# Shaping a minibinder against a Bartonella RNA phosphodiesterase

A leucine looks out from one helix of the RNA 2',3'-cyclic phosphodiesterase of Bartonella, a greasy side chain with serines for neighbors. Our 63-residue minibinder starts out lying across it. None of these binders has been made or tested, so every structure and binding effect here is a prediction.

The target sequence: MLRLFSAIQIPQRTTEELISLQNGLPKAQWINPKNFHVTLSFFGEVEDSIADELIHAFNTIKCPPFALHPVNFKILGSATAPHSLVVRIEPCEILSSLHEKIQRIRSYLGLTPDETLFTPHITLARLLDVKPEDLSLYLSSRSSLSLAPFEVDRFVLLLSENPSSDALYVVKGSWPLQA

The starting binder: GDDDDDDDDDDDDDFVEAIQTFGRLLKGGNPKAIMDYFDKVANSPKYSPLTVSNLAFLLKKAQ

The two are predicted to dock like this:
Amino acid sequence: MLRLFSAIQIPQRTTEELISLQNGLPKAQWINPKNFHVTLSFFGEVEDSIADELIHAFNTIKCPPFALHPVNFKILGSATAPHSLVVRIEPCEILSSLHEKIQRIRSYLGLTPDETLFTPHITLARLLDVKPEDLSLYLSSRSSLSLAPFEVDRFVLLLSENPSSDALYVVKGSWPLQA
Amino acid sequence: GDDDDDDDDDDDDDFVEAIQTFGRLLKGGNPKAIMDYFDKVANSPKYSPLTVSNLAFLLKKAQ
Repeated sequence: MLRLFSAIQIPQRTTEELISLQNGLPKAQWINPKNFHVTLSFFGEVEDSIADELIHAFNTIKCPPFALHPVNFKILGSATAPHSLVVRIEPCEILSSLHEKIQRIRSYLGLTPDETLFTPHITLARLLDVKPEDLSLYLSSRSSLSLAPFEVDRFVLLLSENPSSDALYVVKGSWPLQA
Repeated sequence: GDDDDDDDDDDDDDFVEAIQTFGRLLKGGNPKAIMDYFDKVANSPKYSPLTVSNLAFLLKKAQ
């Protein structure tokens, strides 16, 4: 069984900008910058044969390169139980189309339906032990983000071996986007 | 999974917006603008009690 998701990895310049935000929040569990990504689809635990079918099917995806614009902070979870500090991605039609193509492959392979709304973002931290007051101070000093748009020229399939580990995600496949 | 994707609760978006807006108002230093915004948030059913309590915390911290 392999725990897989498809994603867009973050280029170095944008990663450096995001790293500059990974401070000033006591007890935040900051995401390892080498693992920064925008999730396209989460497949969960799948058998090796299904992983091979995903890799083969992803070769059929046609999608031109595009740009993404990280915009403002967003807090994931409930108001009384926040779990993640993220940076939201501005709506992008080509990104949504890529997500939909991957979701069609998911359905074709008979994988469990993903009924969640597609809300693309980059996770900066888990907030399990973070006090609301500290989160408020963090956000109040950062009225909005001034991050540059970044180019996307490929997407990947990532293996998440252990959710409780600091281990890097393993690239199982990479697909260039073509004009 | 990396994410909990069913968190499109308007209250969470309202929380970040209120905190950042109040942060800017506090930096601007206009007492009337600060208190007018605080009162708007405190008297609106759109915002949770947690949002109001955090604005109060920020106001106290700025004094």

That leucine is the target's Leu137. The binder's third helix covers it, while the first helix reaches from the target's Lys74 to its Ser143. Each trial makes one or more swaps in the current lead, the best design so far. Swapped residues are always the binder's, and the residues they touch are the target's.

## The rim of the site and the binder's loops

What happens on changing arginine 24 to leucine? This first-helix arginine lies against Ser143 and hydrogen-bonds to its backbone. The variant is predicted to bind worse. Leucine still touches Ser143, but the bond is gone and the binder shifts. A purely greasy side chain probably suits this polar loop poorly.

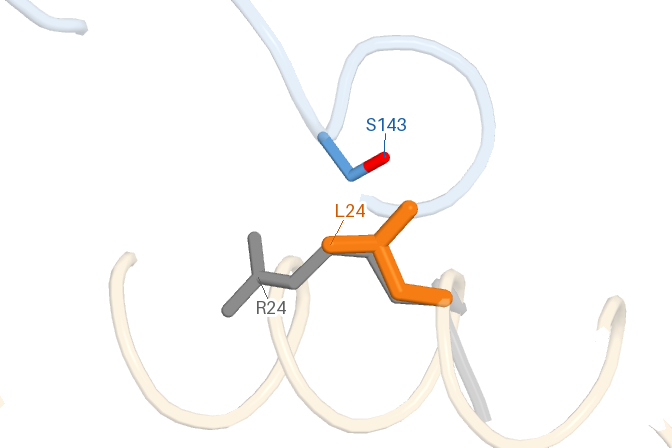
Arginine 24 to leucine beside the target's Ser143, with the old side chain gray, the new one orange and the target blue. Throughout, dashed lines are the polar contacts of just the one model drawn; the discussion ignores those that don't recur across predictions.

How about aspartate 7 to histidine, at a loop position with no lasting target contact? Predicted binding hardly moves. Histidine finds no steady partner either, which may be why, though the binder's Lys27 picks up a hydrogen bond to the backbone of the target's Ser141.

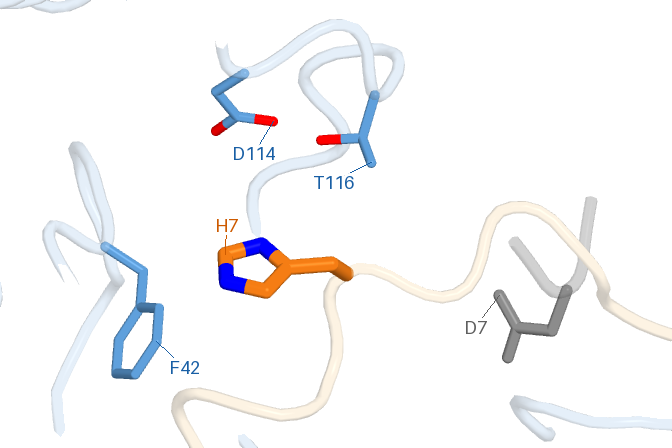
Aspartate 7 to histidine, with the old binder overlaid on the new pose near the target's Phe42, Asp114 and Thr116.

What comes of pairing glycine 1 to serine with asparagine 30 to aspartate? Both sit in loops; the glycine grazes Arg3 and Phe42, and the asparagine has no regular partner. This design is predicted to bind better and becomes the current lead. Neither new residue holds the target. The binder shifts and gains the same Lys27 bond that brought no benefit in the previous trial, so the contacts leave the improvement unexplained.

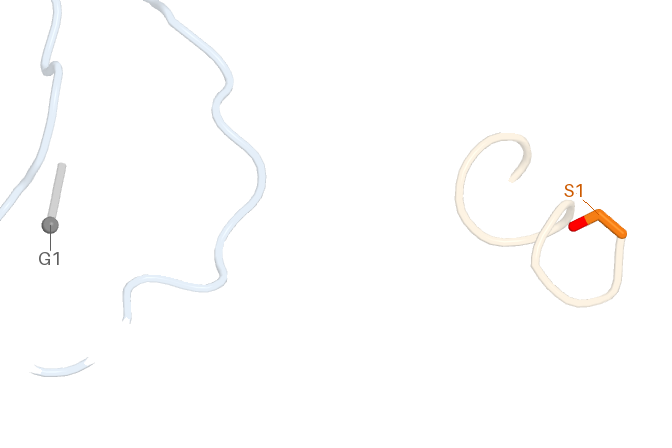
Glycine 1 to serine, with the old binder overlaid on the new pose and no target residue near enough to draw.

## Facing Ser136, Leu137 and Ser140

How does the third helix take leucine 50 to valine together with leucine 58 to methionine? Leu50 rests on Ala79, and Leu58 nestles among Ser136, Leu137 and Ser140. The pair is predicted to bind far worse. Valine moves to Thr80, methionine only brushes Ser140, and the binder's Lys27 loses its bond. Looser packing at 58 is a plausible cause, though either swap could contribute.

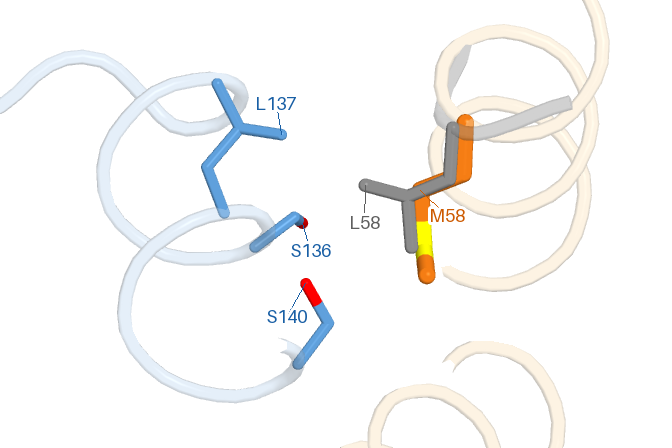
Leucine 58 to methionine beside the target's Ser136, Leu137 and Ser140.

What would glycine 23 to proline do, where the first helix passes just within reach of Ser140? Binding is predicted to be much worse, and no reliable pose emerges. Proline lacks the backbone hydrogen a helix needs, so it likely distorts this one, and its ring may crowd the target.

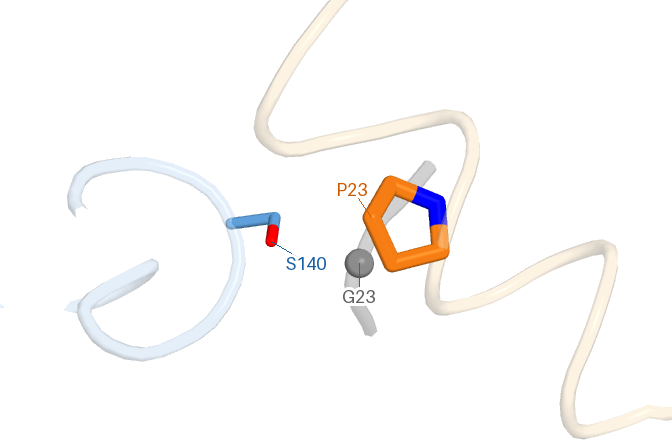
Glycine 23 to proline next to the target's Ser140.

Where do aspartate 12 to tyrosine and leucine 58 to serine lead? The first-helix aspartate lightly touches Lys74, Ile75 and Gly77, while the leucine holds its place against Leu137. The result is predicted to bind far worse and cannot be placed confidently. Serine may leave a gap and tyrosine may be too bulky, but the effects cannot be separated.

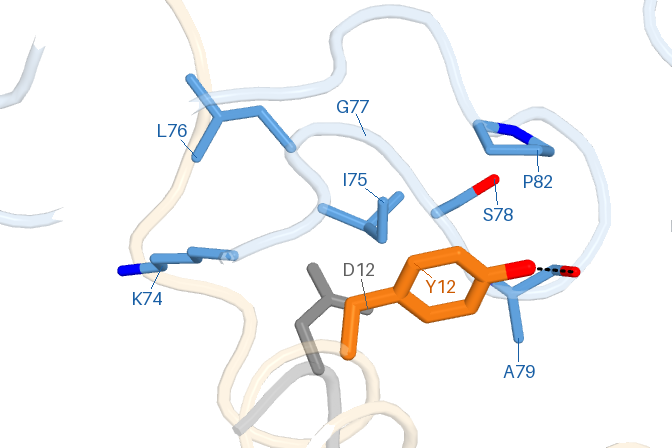
Aspartate 12 to tyrosine near the target's stretch from Lys74 to Ala79 and its Pro82.

And leucine 58 to histidine alone, at that same spot among Ser136, Leu137 and Ser140? Again the prediction is for much worse binding, with no trustworthy pose. This time the loss belongs to position 58. A flat, polar ring probably cannot reproduce leucine's branched, nonpolar fit.

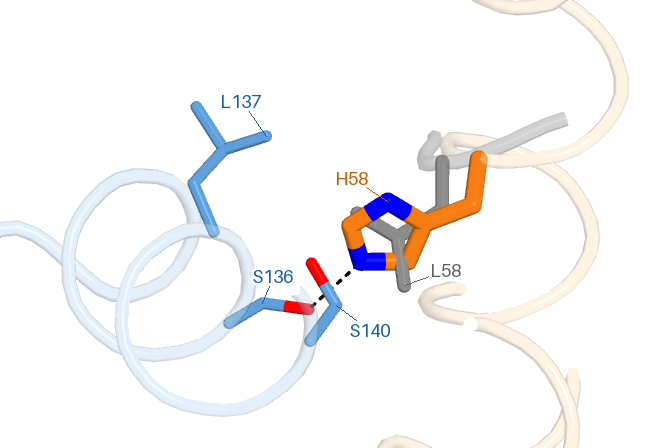
Leucine 58 to histidine among the target's Ser136, Leu137 and Ser140.

What about phenylalanine 15 to methionine with leucine 58 to tyrosine? The first-helix phenylalanine skims Ser136 and Leu139, beside the patch that Leu58 covers. Together they are predicted to bind far worse, leaving the pose uncertain. Tyrosine may overfill the leucine's space, and methionine's share is unknown.

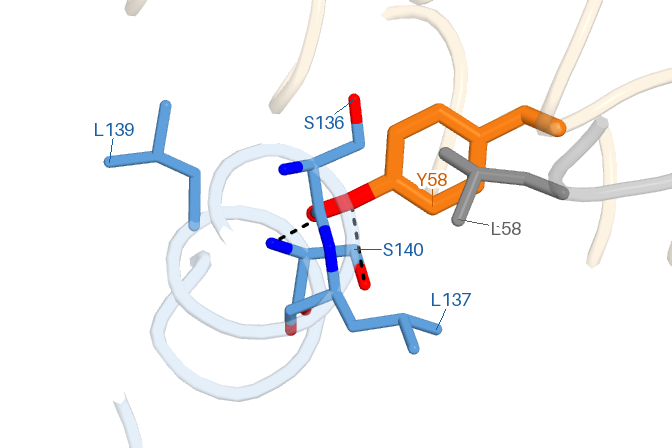
Leucine 58 to tyrosine with the target's Ser136, Leu137, Leu139 and Ser140.

## Polar partners along the site

How does the first helix respond to aspartate 13 to threonine and lysine 27 to glutamate? Asp13 forms a salt bridge with Lys74, and Lys27 bonds to the backbone of Ser141. The variant is predicted to bind about as well as the current lead, which stays. The binder shifts, threonine only grazes Lys74, and glutamate has no stable contact. Both polar links appear dispensable, perhaps because water competes for such partners.

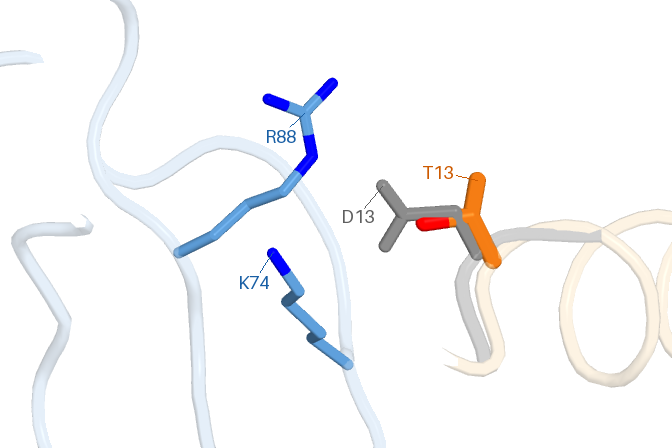
Aspartate 13 to threonine near the target's Lys74 and Arg88.

What follows from asparagine 54 to tyrosine plus leucine 58 to aspartate? Asn54 leans on Ser136 and hydrogen-bonds to it, one helical turn from Leu58 and its contact with Leu137. Far worse binding is predicted, without a dependable pose. A charge pressed against the target's leucine is likely costly, although the large tyrosine could also interfere.

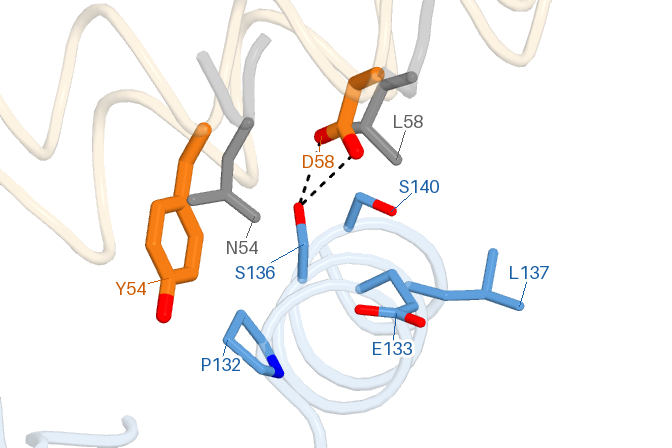
Asparagine 54 to tyrosine and leucine 58 to aspartate beside the target's Pro132, Glu133, Ser136, Leu137 and Ser140.

What of arginine 24 to tyrosine with lysine 27 to arginine? The old residues bond to the backbones of Ser143 and Ser141, respectively. This combination is predicted to bind much worse. The new arginine bonds to Ser143 and the backbone of Ser140, but tyrosine hardly reaches Ser143. The binder shifts, and its Gln20 loses a hydrogen bond to the target's Asn72. The new bonds may come at the expense of the overall fit.

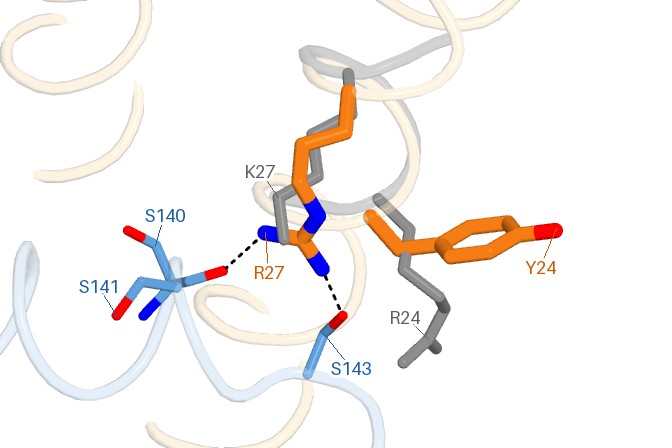
Lysine 27 to arginine and arginine 24 to tyrosine near the target's Ser140, Ser141 and Ser143.

How does asparagine 54 to isoleucine fare, in place of the side chain bonded to Ser136? It is predicted to bind worse. Isoleucine presses on Pro132 and Ser136 without a hydrogen bond, and the binder shifts. A nonpolar side chain that branches near the backbone may sit awkwardly against this serine.

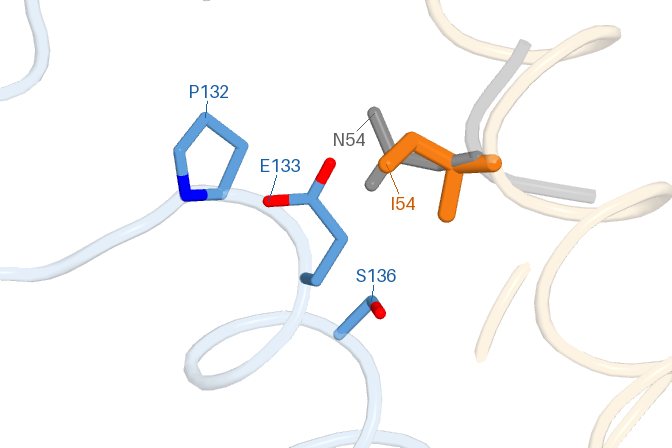
Asparagine 54 to isoleucine beside the target's Pro132, Glu133 and Ser136.

## Around Leu137 and Leu139

What does phenylalanine 15 to tyrosine bring to a ring in light contact with Ser136 and Leu139? The design is predicted to bind better and takes over as the current lead. Tyrosine settles against Leu139 as the binder shifts, so firmer packing is a likely reason. The binder's Asn54 also loses its bond to Ser136, suggesting that this bond is not essential.

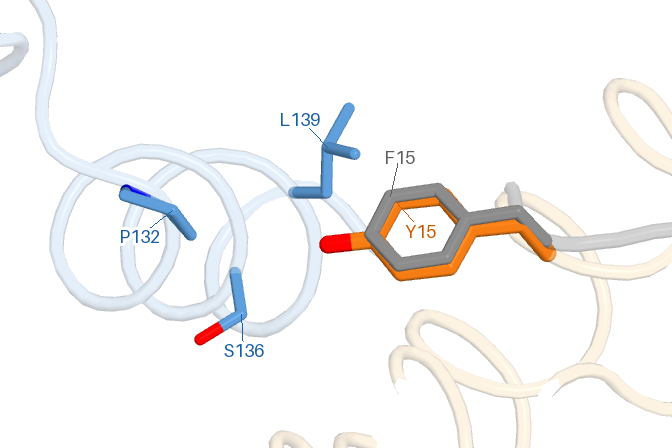
Phenylalanine 15 to tyrosine near the target's Pro132, Ser136 and Leu139.

Now, what about phenylalanine 57 to isoleucine and lysine 61 to tyrosine? Both old side chains lie on Leu137 from the third helix, and Phe57 also meets Glu133. Predicted binding is far worse, with no convincing pose. Replacing a broad ring and a flexible chain probably spoils the cover over Leu137, though neither swap can be singled out.

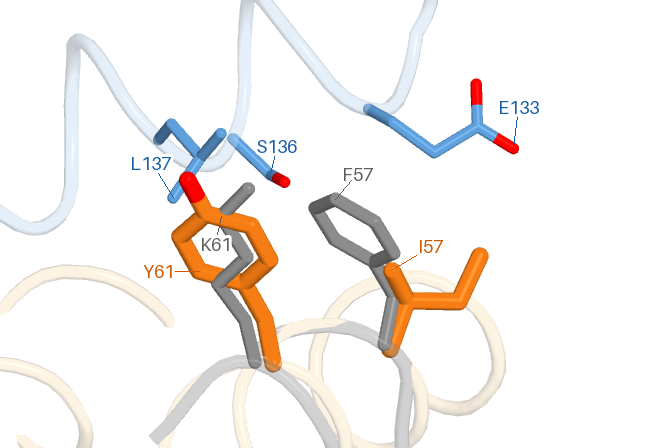
Lysine 61 to tyrosine and phenylalanine 57 to isoleucine, overlaid on the earlier pose with the target's Glu133, Ser136 and Leu137.

## The target's loops and their neighbors

What results from arginine 24 to glutamine with leucine 50 to glutamine? Arg24 bonds to the Ser143 backbone, while Leu50 now only skims Ala79 and Pro132. Little change in binding is predicted, so neither swap is kept. Gln24 brushes Ser143 without the bond, and Gln50 keeps the leucine's light contacts. Set beside the leucine and tyrosine trials at 24, this hints that a flexible, polar side chain matters more there than the bond itself.

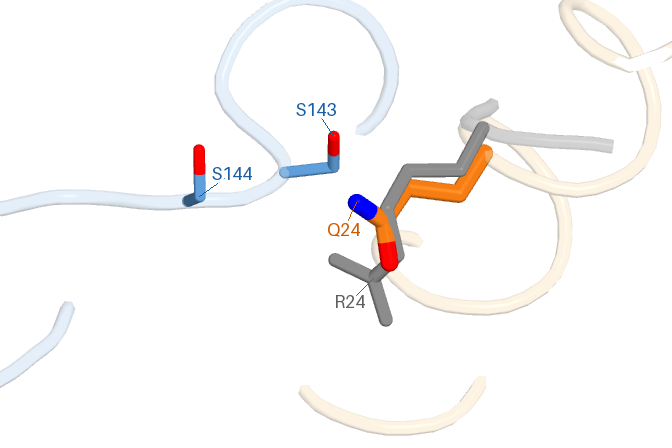
Arginine 24 to glutamine beside the target's Ser143 and Ser144.

What happens with aspartate 9 to glutamate, in a loop position without a settled partner? It is predicted to bind much the same, and the current lead stands. The longer side chain just reaches Gly77 and Ser78, probably too faintly to matter.

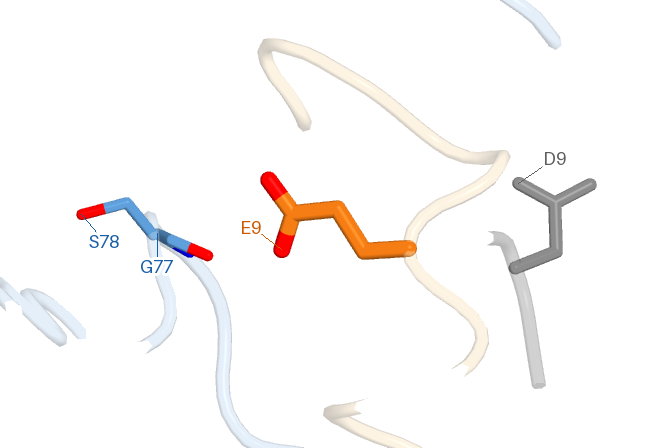
Aspartate 9 to glutamate near the target's Gly77 and Ser78.

How do isoleucine 19 to asparagine and leucine 58 to phenylalanine work together? From different helices, both old residues press on Ser136 and Ser140, with Ile19 also on Leu139 and Leu58 on Leu137. The design is predicted to bind far worse, and its pose is unresolved. Asparagine gives up nonpolar surface and phenylalanine adds bulk; either could upset the packing.

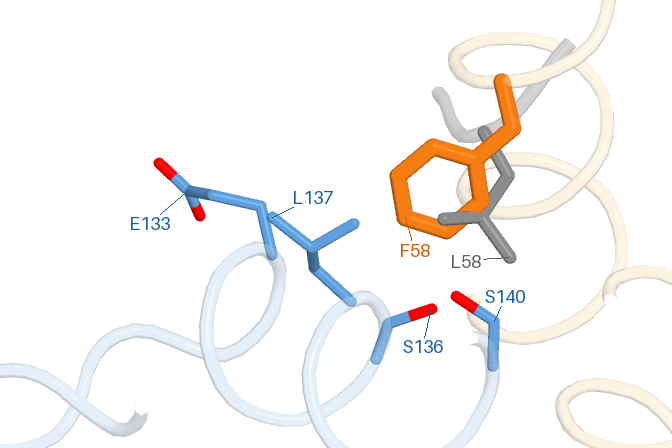
Leucine 58 to phenylalanine among the target's Glu133, Ser136, Leu137 and Ser140.

What does aspartate 12 to alanine do, where the aspartate glances off Ile75 and Gly77? The swap is predicted to bind better and gives a new current lead. Alanine tucks against Ile75 and Ser78. Nearby, the binder's Asp7 meets His83, its Asp11 bonds to the backbone of Ala79, and its Tyr15 rests on Ala79, while its Val16 leaves Phe73. A small, uncharged, helix-favoring residue likely lets the binder sit closer to this loop.

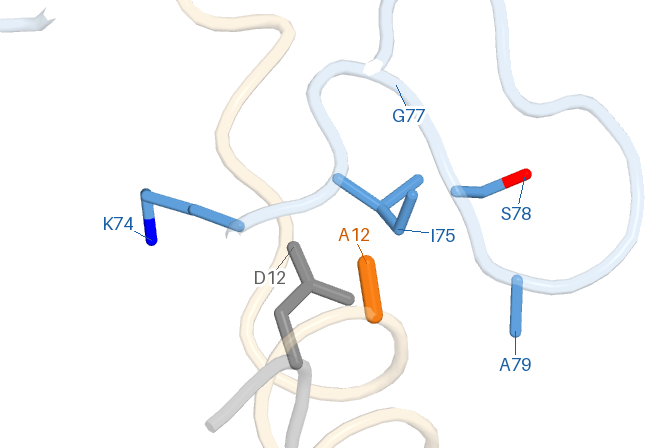
Aspartate 12 to alanine beside the target's Lys74, Ile75, Gly77, Ser78 and Ala79.

## What this target wants from a binder

That design is the best overall. It carries glycine 1 to serine, asparagine 30 to aspartate, phenylalanine 15 to tyrosine and aspartate 12 to alanine. Its interface is modelled with confidence, and it is predicted to bind far better than the start.

The final binder: SDDDDDDDDDDADDYVEAIQTFGRLLKGGDPKAIMDYFDKVANSPKYSPLTVSNLAFLLKKAQ

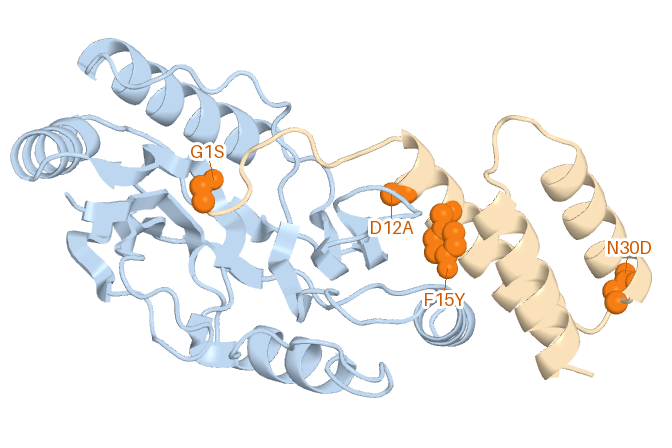
The whole final complex, with the target pale blue, the binder pale orange and the side chains that differ from the start as orange spheres.

The predictions favor close nonpolar packing on the target's helix from Ser136 to Ser140. The binder's Leu58 is the clearest case: every design replacing it is predicted to bind far worse, though only histidine is tried alone. The binder's Ile19, Phe57 and Lys61 complete that packing and look worth keeping, on the evidence of paired swaps.

Toward the target's Ile75, Ser78 and Ala79, the predictions favor a small alanine at binder position 12 and tyrosine at 15. They prefer asparagine to isoleucine at 54, and a flexible, polar side chain at 24. The binder's Gln20 bonds to the target's Asn72 and the backbone of Arg142 but is never swapped, while the polar links from binder positions 13 and 27 seem optional.

The changes to avoid, by these predictions, are proline at binder position 23, greasy side chains facing the target's Ser143, and anything that disturbs the snug cover over its Leu137.